The target is a ribosome-associated protein of the HPF/RaiA family from the bacterium *Limnohabitans* sp., possibly only one domain of it. Proteins of this family are known for binding ribosomes when growth slows.

Target sequence: MSNHKPISLQVIFRDLDVSQALEAKVREKIDKLGQFYPNIESCRVVIEQLHKHQQRGKHFRVLIDLKVPGHELIAEREPDQNPAYTDVYVALRDAFRAMRRQLEDLVHRQQGHTKHHILV

The binder is a nanobody of 117 residues, which reaches its target mainly through three loops, CDR1, CDR2 and CDR3. Both chains are numbered sequentially as shown, not by an antibody scheme.

Starting nanobody: QVQLVESGGGLVQSGDSLRLSCTASGRTFGISFMGWYRQAPGKRRELVADISLYGMTDYADSVKGRFTISRDNTKDTVYLQMNSLKPEDTAVYYCNAFDDSKGRDYWGKGTQVTVSS

This is the structural model for those sequences.
Amino acid sequence: MSNHKPISLQVIFRDLDVSQALEAKVREKIDKLGQFYPNIESCRVVIEQLHKHQQRGKHFRVLIDLKVPGHELIAEREPDQNPAYTDVYVALRDAFRAMRRQLEDLVHRQQGHTKHHILV
Amino acid sequence: QVQLVESGGGLVQSGDSLRLSCTASGRTFGISFMGWYRQAPGKRRELVADISLYGMTDYADSVKGRFTISRDNTKDTVYLQMNSLKPEDTAVYYCNAFDDSKGRDYWGKGTQVTVSS
């Protein structure tokens, strides 16, 4: 298990078994972010299973801690935000959407709103 | 409150193309992502594609190279061009918008896409 060159990644499972499928999905998501922002220094993802005190069933929280030069970005999704977070893949996707938004905002500010010439 | 209206679904043959559109209306300030999900009978709703305000796209592996998402911010409209359709693409397609100011998703009613062989 070696990290690939683009991004150092650590995935932490709290109160659930390690899942290679979840790790693979996280690597897919972070690699895509690296295509658009190659200066990501490291990423830590925490996936936590929560036991609902008044309801049966599993609920999930996902936290993403992304380090880039000069900044640390945090994105988190918790069961209170969306009852669909009984599906860990929904929670993971939404956490990465939030992180993607924050990263895009940061890149936009660093460029001073100057548009790049990009072929469509 | 944001309303999403989809159009463009239908019944087509394998190999055909369709173009879906979805227009957001209401208080659309703060919408940062628009996209498409699909749900086949008995299956979970899955991401097909989404696109940010800045044009960054994400696609499900199963549709890469066949589907293209695009966005017209002047009309608050997102499009999904679906080429080389397969029976496996048969589903209800739902428009999605993510509102950063509220931290919430909005969903359309869905439009049926049926691909026969």

Every structure and every verdict below is a model's view of the interface; nothing was measured at the bench.

The site lay mostly on target helices and was rich in charge. Positive residues (R93, R97, R100, R101) sat near negative ones (D94, E104, D105), with H108 beyond. K32, Q35 and F36 formed a further patch, and R77 came from a strand.

In the starting pose, the binder's F33 (CDR1) lay against R97 and R100. In CDR2, D50 paired with R100, S52 hydrogen-bonded to E104, Y54 covered E104 and H108 and bonded to D105, M56 sat among L33, F36, R100 and E104, and D58 paired with K32. In CDR3, N96 bonded to R97, F98 packed on it, D100 paired with R101, and D105 paired with R97 while lying close to D94. Framework Y37 also bonded to R97. This was the first current lead.

## Design 1: positions 32, 33 and 54

The edits were S32->A and F33->I in CDR1 and Y54->S in CDR2. This design was a far poorer predicted binder than the current lead, which stayed in place. S32 had only grazed R101, but F33 and Y54 were both working contacts. The model could not place the new version reliably, so its contacts are unknown. One likely factor is size: serine offers far less surface than tyrosine to cover E104 and H108.

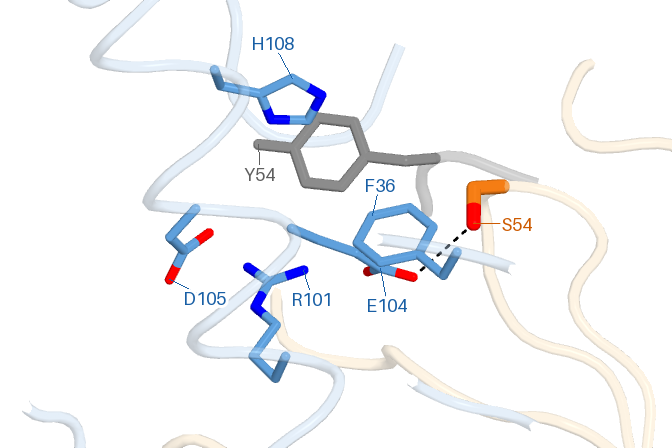
Y54->S in close-up, with the old side chain gray, the new one orange and target residues F36, R101, E104, D105 and H108 blue. The close-ups each come from a single predicted structure, whose polar contacts are dashed; only those that persist from model to model count as bonds in the text.

## Design 2: positions 32, 50, 59 and 98

Four edits came together: S32->T in CDR1, D50->T and Y59->P in CDR2, and F98->W in CDR3. The result was predicted to bind much more weakly, and the current lead was kept. D50 had paired with R100 and F98 had packed on R97, while S32 and Y59 made only slight contact with R101 and K32. No dependable pose emerged. Threonine carries no charge, so the loss of D50's pairing with R100 may have contributed.

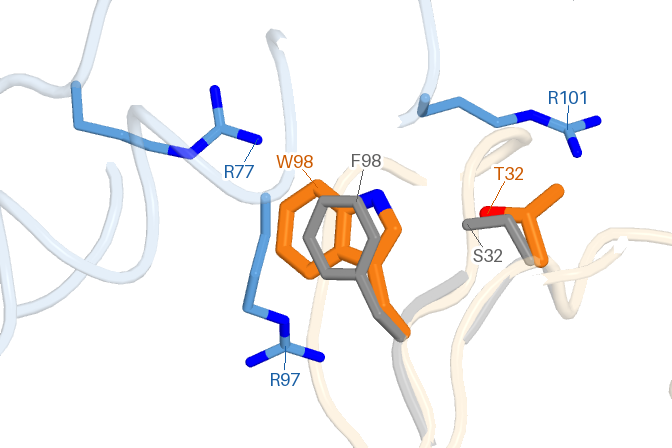
F98->W and S32->T, laid onto the earlier design's pose, near target residues R77, R97 and R101.

## Design 3: positions 33, 52, 53 and 54

Here the edits were F33->W in CDR1 and S52->Y, L53->Q and Y54->L in CDR2. Against the current lead, which was retained, this was a far poorer predicted binder. S52 had bonded to E104, and Y54 had both covered E104 and bonded to D105; L53 had no steady contact. The replacements could not be positioned with confidence. Leucine cannot form a side-chain hydrogen bond, a plausible part of the loss near D105.

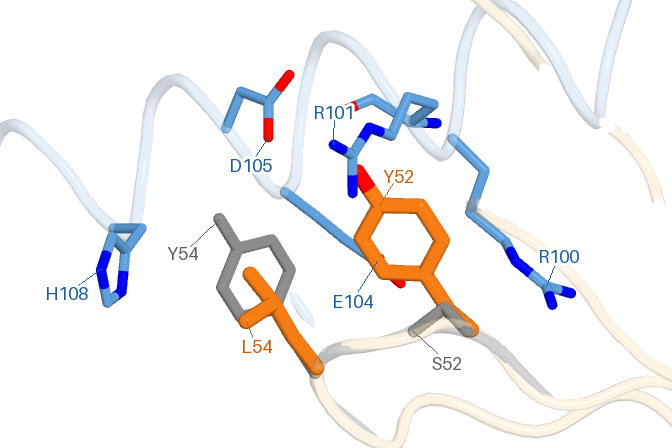
Y54->L and S52->Y, laid onto the earlier design's pose, near target residues R100, R101, E104, D105 and H108.

## Design 4: positions 54, 56, 57 and 99

The edits were Y54->S, M56->Y and T57->P in CDR2, with D99->F in CDR3. This design was predicted to bind about as tightly as the current lead, so the lead did not change. S54 only brushed E104 and H108, and the bond to D105 disappeared. Y56, however, packed on F36, E104 and H108 and bonded to H108. P57 made slight contact with R100, and position 99 touched nothing steadily before or after. Elsewhere, K64 bonded to Q35 and D100 packed on A98. The large aromatic Y56 may have made up for the small S54.

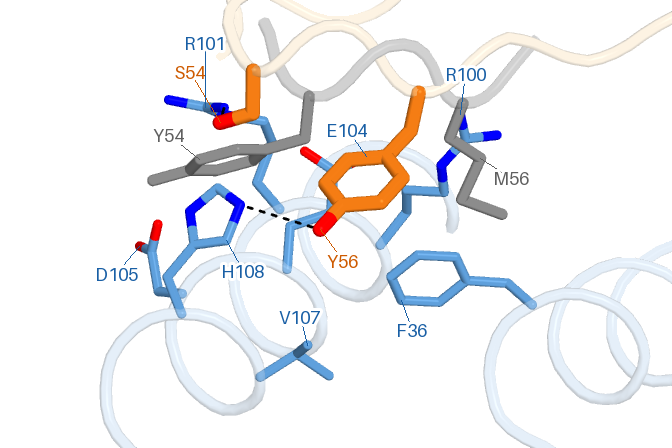
M56->Y and Y54->S near target residues F36, R100, R101, E104, D105, V107 and H108.

## Design 5: positions 54 and 58

Two CDR2 edits were made, Y54->F and D58->T. Together they gave a poorer predicted binder, and the current lead stood. Phenylalanine keeps tyrosine's ring but not the hydroxyl, and Y54 had bonded to D105. D58 had paired with K32. The model was unsure where this version sat, so neither edit can be judged alone. Threonine's lack of charge probably cost the attraction to K32.

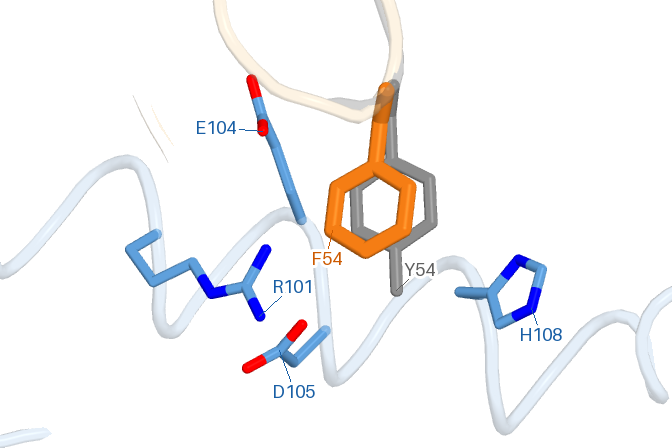
Y54->F, laid onto the earlier design's pose, near target residues R101, E104, D105 and H108.

## Design 6: positions 32, 51, 54 and 57

The edits were S32->K in CDR1 and I51->V, Y54->E and T57->F in CDR2. Predicted binding was much weaker than for the current lead, which remained. Y54 was the main contact altered; S32, I51 and T57 had touched the target only lightly. No trustworthy arrangement was found. Glutamate at 54 would put a negative charge near E104 and D105, where repulsion seems likely.

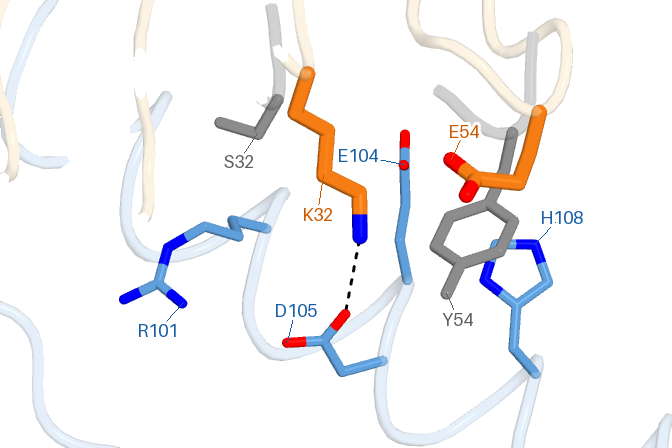
Y54->E and S32->K near target residues R101, E104, D105 and H108.

## Design 7: positions 33, 50, 58 and 98

This set comprised F33->I in CDR1, D50->R and D58->T in CDR2, and F98->T in CDR3. It was a far poorer predicted binder, leaving the current lead unchanged. All four original residues had been in contact: F33 and F98 with arginines, D50 with R100, and D58 with K32. The new pose was too uncertain to read. Arginine at 50 would set like charge against R100, which probably hurt.

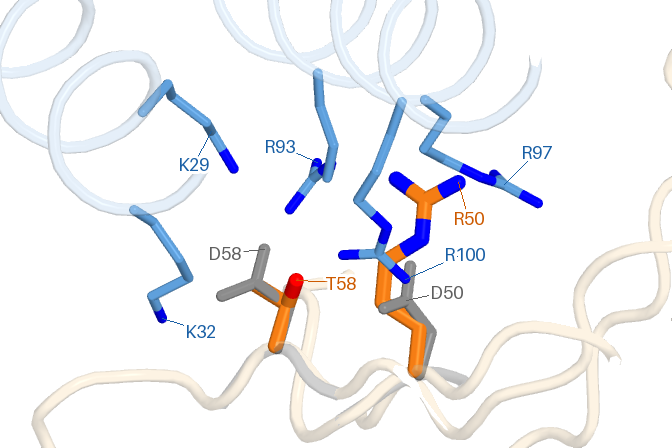
D58->T and D50->R, laid onto the earlier design's pose, near target residues K29, K32, R93, R97 and R100.

## Design 8: positions 32, 101 and 103

The edits were S32->W in CDR1 and S101->K and G103->Q in CDR3. This design was predicted to bind more tightly, and it became the current lead. W32 packed on R101 and bonded to E104, where S32 had made only slight contact. Q103 gained a bond to R77. K101 came close to R101, a pairing of like charges. Bonds from Y54 to D105 and N96 to R97 were lost, as was the closeness of D105 to D94. The broad aromatic W32 may have helped, though the three edits were not separated.

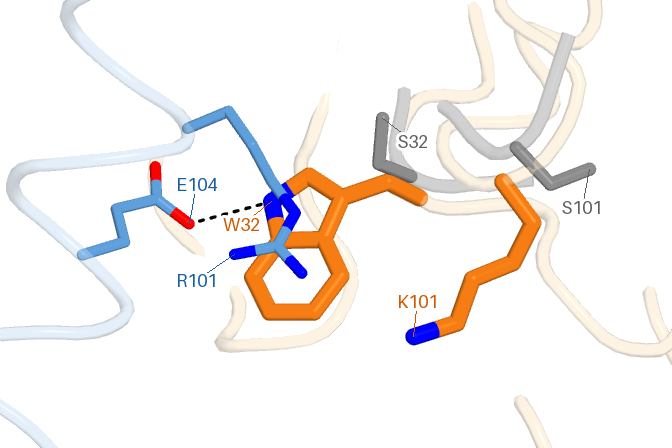
S32->W and S101->K near target residues R101 and E104.

## Design 9: positions 32, 54, 56 and 57

To the new lead came W32->S in CDR1 and Y54->S, M56->Y and T57->P in CDR2. The outcome was a much weaker predicted binder, so that lead was kept. S32 had no steady contact, and S54 only skimmed E104, H108 and I118. Y56 packed on F36, E104 and H108, and P57 still grazed R100. The binder also shifted, with D50 now pairing with R97, D105 with R93, and F98 packing on D94. Serine is too small to replace tryptophan's cover over R101, a likely contributor.

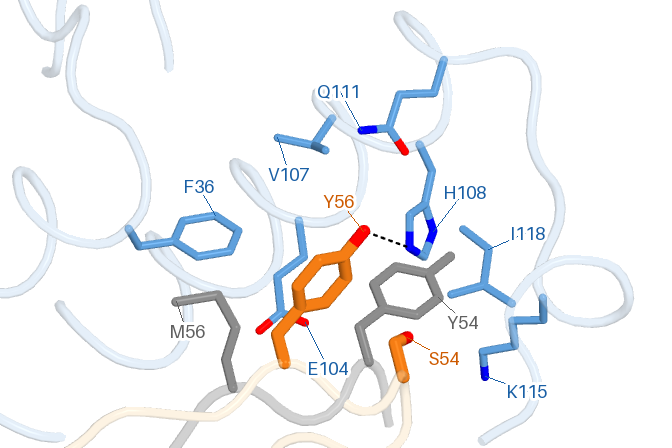
M56->Y and Y54->S near target residues F36, E104, V107, H108, Q111, K115 and I118.

## Design 10: positions 32, 33, 54 and 103

The edits were W32->S and F33->I in CDR1, Y54->R in CDR2 and Q103->G in CDR3. This was a far poorer predicted binder than the current lead, which held. W32 had packed on R101, F33 on R97, R100 and R101, and Y54 on E104 and H108, while Q103 had bonded to R77. The altered interface could not be resolved. Glycine has no side chain with which to keep the bond to R77, one possible loss among several.

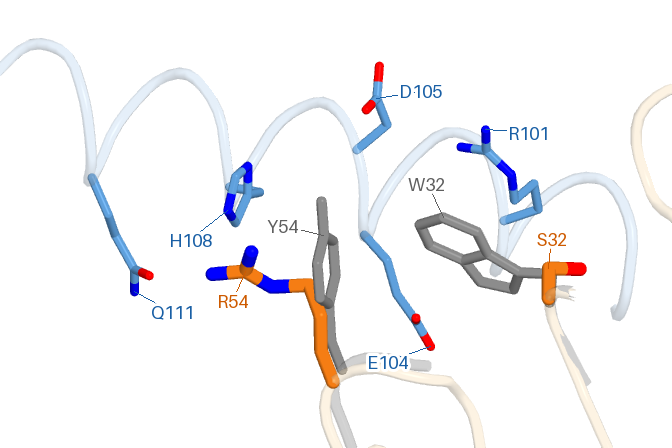
Y54->R and W32->S, laid onto the earlier design's pose, near target residues R101, E104, D105, H108 and Q111.

## Design 11: positions 54, 59, 98 and 100

Y54->S and Y59->F in CDR2 were combined with F98->Y and D100->S in CDR3. Predicted binding fell far below that of the current lead, which carried on. Y54 had covered E104 and H108, F98 had packed on R97, and D100 had paired with R101; Y59 had only touched K32. The model gave no reliable view of the replacements. Serine is uncharged, so losing D100's attraction to R101 is a reasonable suspect.

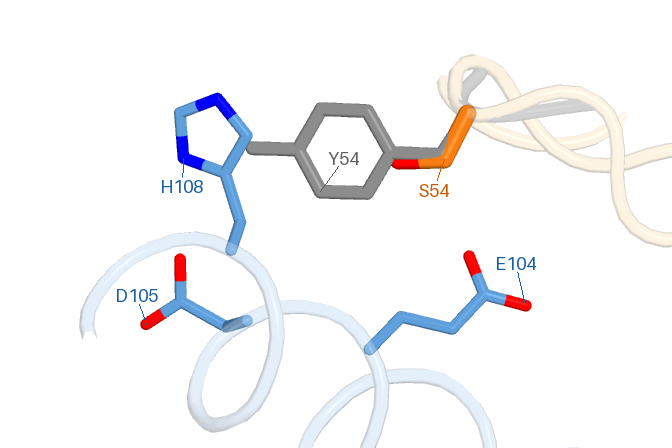
Y54->S, laid onto the earlier design's pose, near target residues E104, D105 and H108.

## Design 12: positions 33, 58, 100 and 105

The edits were F33->L in CDR1, D58->Y in CDR2, and D100->E and D105->V in CDR3. The current lead stayed, since this version was predicted to bind much more weakly. D58 had paired with K32, D100 with R101 and D105 with R97, while F33 had packed on three arginines. Their successors had no dependable placement. Two of the edits removed negative charges that faced positive residues, which may account for part of the drop. E100 kept its charge but is longer than aspartate.

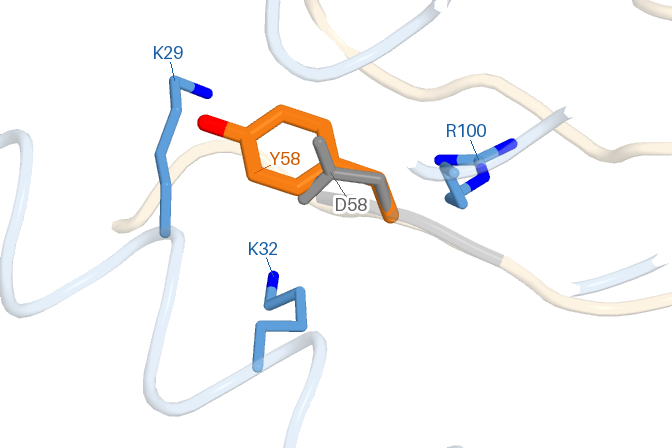
D58->Y, laid onto the earlier design's pose, near target residues K29, K32 and R100.

## Design 13: positions 33 and 54

The edits were F33->I in CDR1 and Y54->T in CDR2. This pair made a poorer predicted binder, and the current lead was retained. I33 still packed on R97 but left R100 and R101. T54 bonded to E104 and kept contact with H108. W32 moved onto R100, and D105 paired with R93 while lying close to D94. Isoleucine is smaller than phenylalanine and has no ring, which may explain its narrower reach across the arginines.

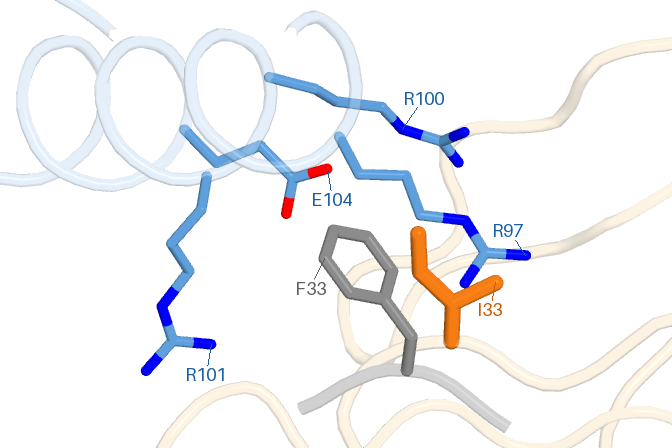
F33->I near target residues R97, R100, R101 and E104.

## Design 14: positions 33, 51 and 54

Here F33->Y in CDR1 joined I51->V and Y54->T in CDR2. The design was a far poorer predicted binder, so the current lead remained. F33 had packed on R97, R100 and R101, Y54 had covered E104 and H108, and I51 had just touched R100. The new contacts could not be modelled with confidence. Y33 keeps an aromatic ring, so loss of aromaticity there cannot be the reason; the contacts leave the result unexplained.

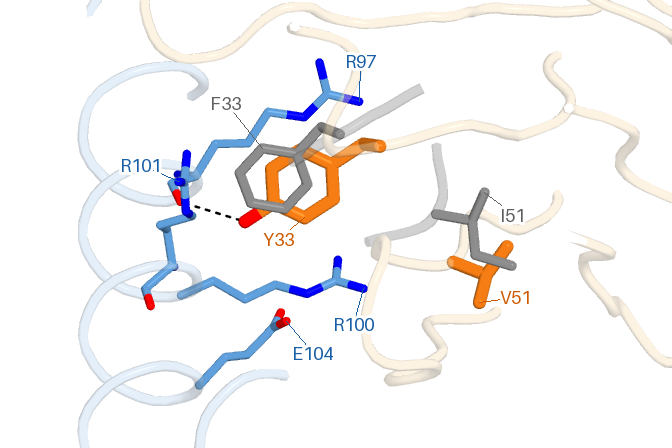
F33->Y and I51->V near target residues R97, R100, R101 and E104.

## Design 15: positions 56 and 98

The edits were M56->H in CDR2 and F98->G in CDR3. The pair was predicted to bind more tightly and became the current lead. H56 still packed on F36 and E104, and its backbone now bonded to R100. G98 only grazed R97, where F98 had packed. Y54 regained its bond to D105 and N96 its bond to R97, while D100's backbone bonded to R77 and Q103 lost its own bond there. Histidine, both polar and aromatic, plausibly suits a spot between F36 and E104, but the two edits were not tested apart.

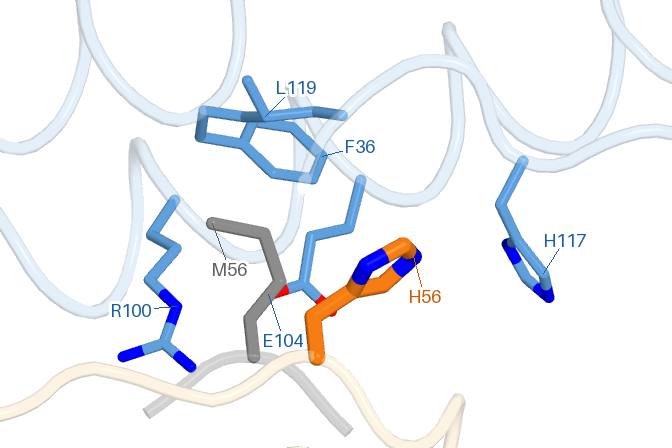
M56->H near target residues F36, R100, E104, H117 and L119.

## Design 16: positions 29, 32, 53 and 59

The edits were F29->S and W32->F in CDR1 and L53->H and Y59->R in CDR2. This was a better predicted binder and took over as the current lead. F32 packed on R101 and E104, giving up W32's bond to E104. Positions 29 and 53 had no steady contact before or after, and position 59 kept the same backbone bond to K32. Phenylalanine preserved an aromatic surface for R101, but the contacts do not show where the gain came from.

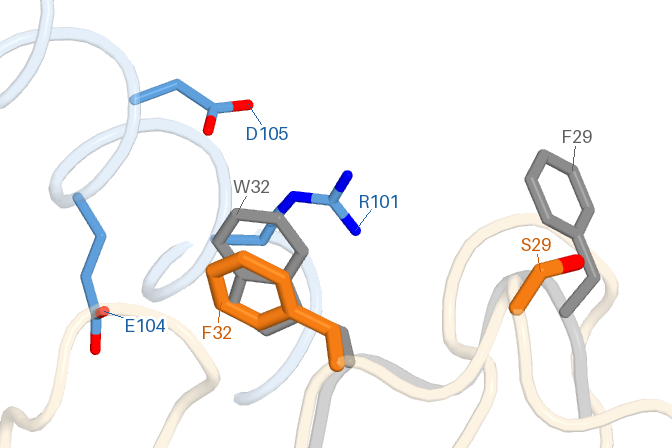
W32->F and F29->S near target residues R101, E104 and D105.

## Design 17: positions 32 and 100

Two edits were made, F32->L in CDR1 and D100->G in CDR3. Predicted binding became much weaker, and the current lead was kept. F32 had packed on R101 and E104; D100 had paired with R101 and bonded to R77 through its backbone. The model could not settle the new pose. Glycine cannot supply the negative charge that faced R101, a probable factor alongside the loss of F32's ring.

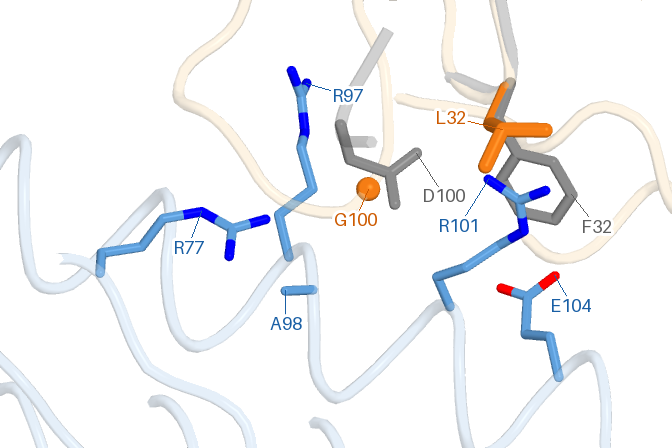
D100->G and F32->L, laid onto the earlier design's pose, near target residues R77, R97, A98, R101 and E104.

## Design 18: positions 32, 52, 54 and 59

The edits were F32->S in CDR1 and S52->G, Y54->W and R59->E in CDR2. The design was a far poorer predicted binder, and the current lead stood. S32 barely reached R101, and G52 lost the bond to E104. W54 kept the contacts of Y54 with E104, D105 and H108, and E59 kept the backbone bond to K32. H56's backbone bond to R100 and K101's packing on R101 also went. The smaller residues at 32 and 52 probably left E104 and R101 poorly covered.

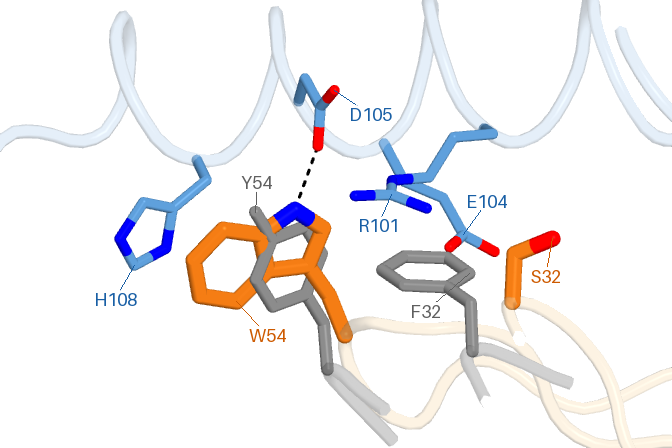
Y54->W and F32->S near target residues R101, E104, D105 and H108.

## The best design and its lessons

The best design was therefore Design 16, predicted to bind much more tightly than the starting nanobody.

Final nanobody: QVQLVESGGGLVQSGDSLRLSCTASGRTSGIFFMGWYRQAPGKRRELVADISHYGHTDRADSVKGRFTISRDNTKDTVYLQMNSLKPEDTAVYYCNAGDDKKQRDYWGKGTQVTVSS

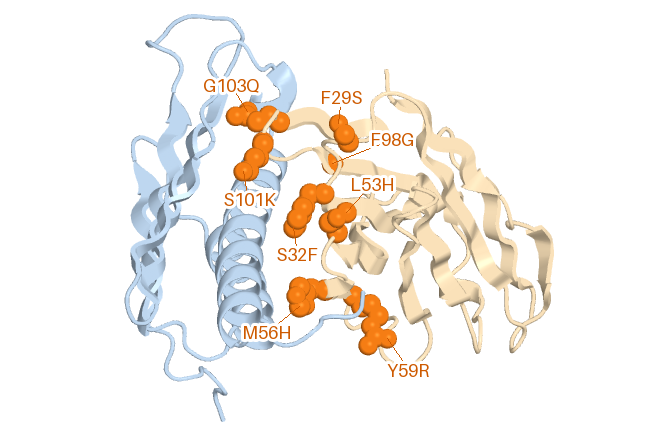
The whole final complex, with the target pale blue, the binder pale orange and the side chains that differ from the start shown as orange spheres.

What the predictions favor is a binder that matches this target's charges and lays aromatic rings over its arginines. At 32, tryptophan and then phenylalanine appeared in improved designs, while every design with a small, aliphatic or lysine side chain there fell short. At 33, phenylalanine was never bettered: isoleucine, leucine, tryptophan and tyrosine all came in weaker designs.

Negative charge belongs opposite the positive residues. D50 faced R100, D58 faced K32, D100 faced R101, and D105 faced R93 and R97. No design that changed any of these improved. Even glutamate at 100 came in a much weaker one, so charge alone may not be enough.

Facing E104 and D105, the safest choices are S52, a small polar residue, and Y54, which can both pack and bond. No replacement at 54 gave an improvement, though none was tested alone, and serine there once came out level alongside Y56. Histidine at 56 is favored, with tyrosine giving mixed results. Position 98 seems not to need a large side chain, since glycine came in an improved design.

The things to avoid are arginine at 50, which faces R100, negative charge at 54, and small residues at 32. K101 and Q103 arrived with W32, and S29, H53 and R59 with F32, so their separate value remains open.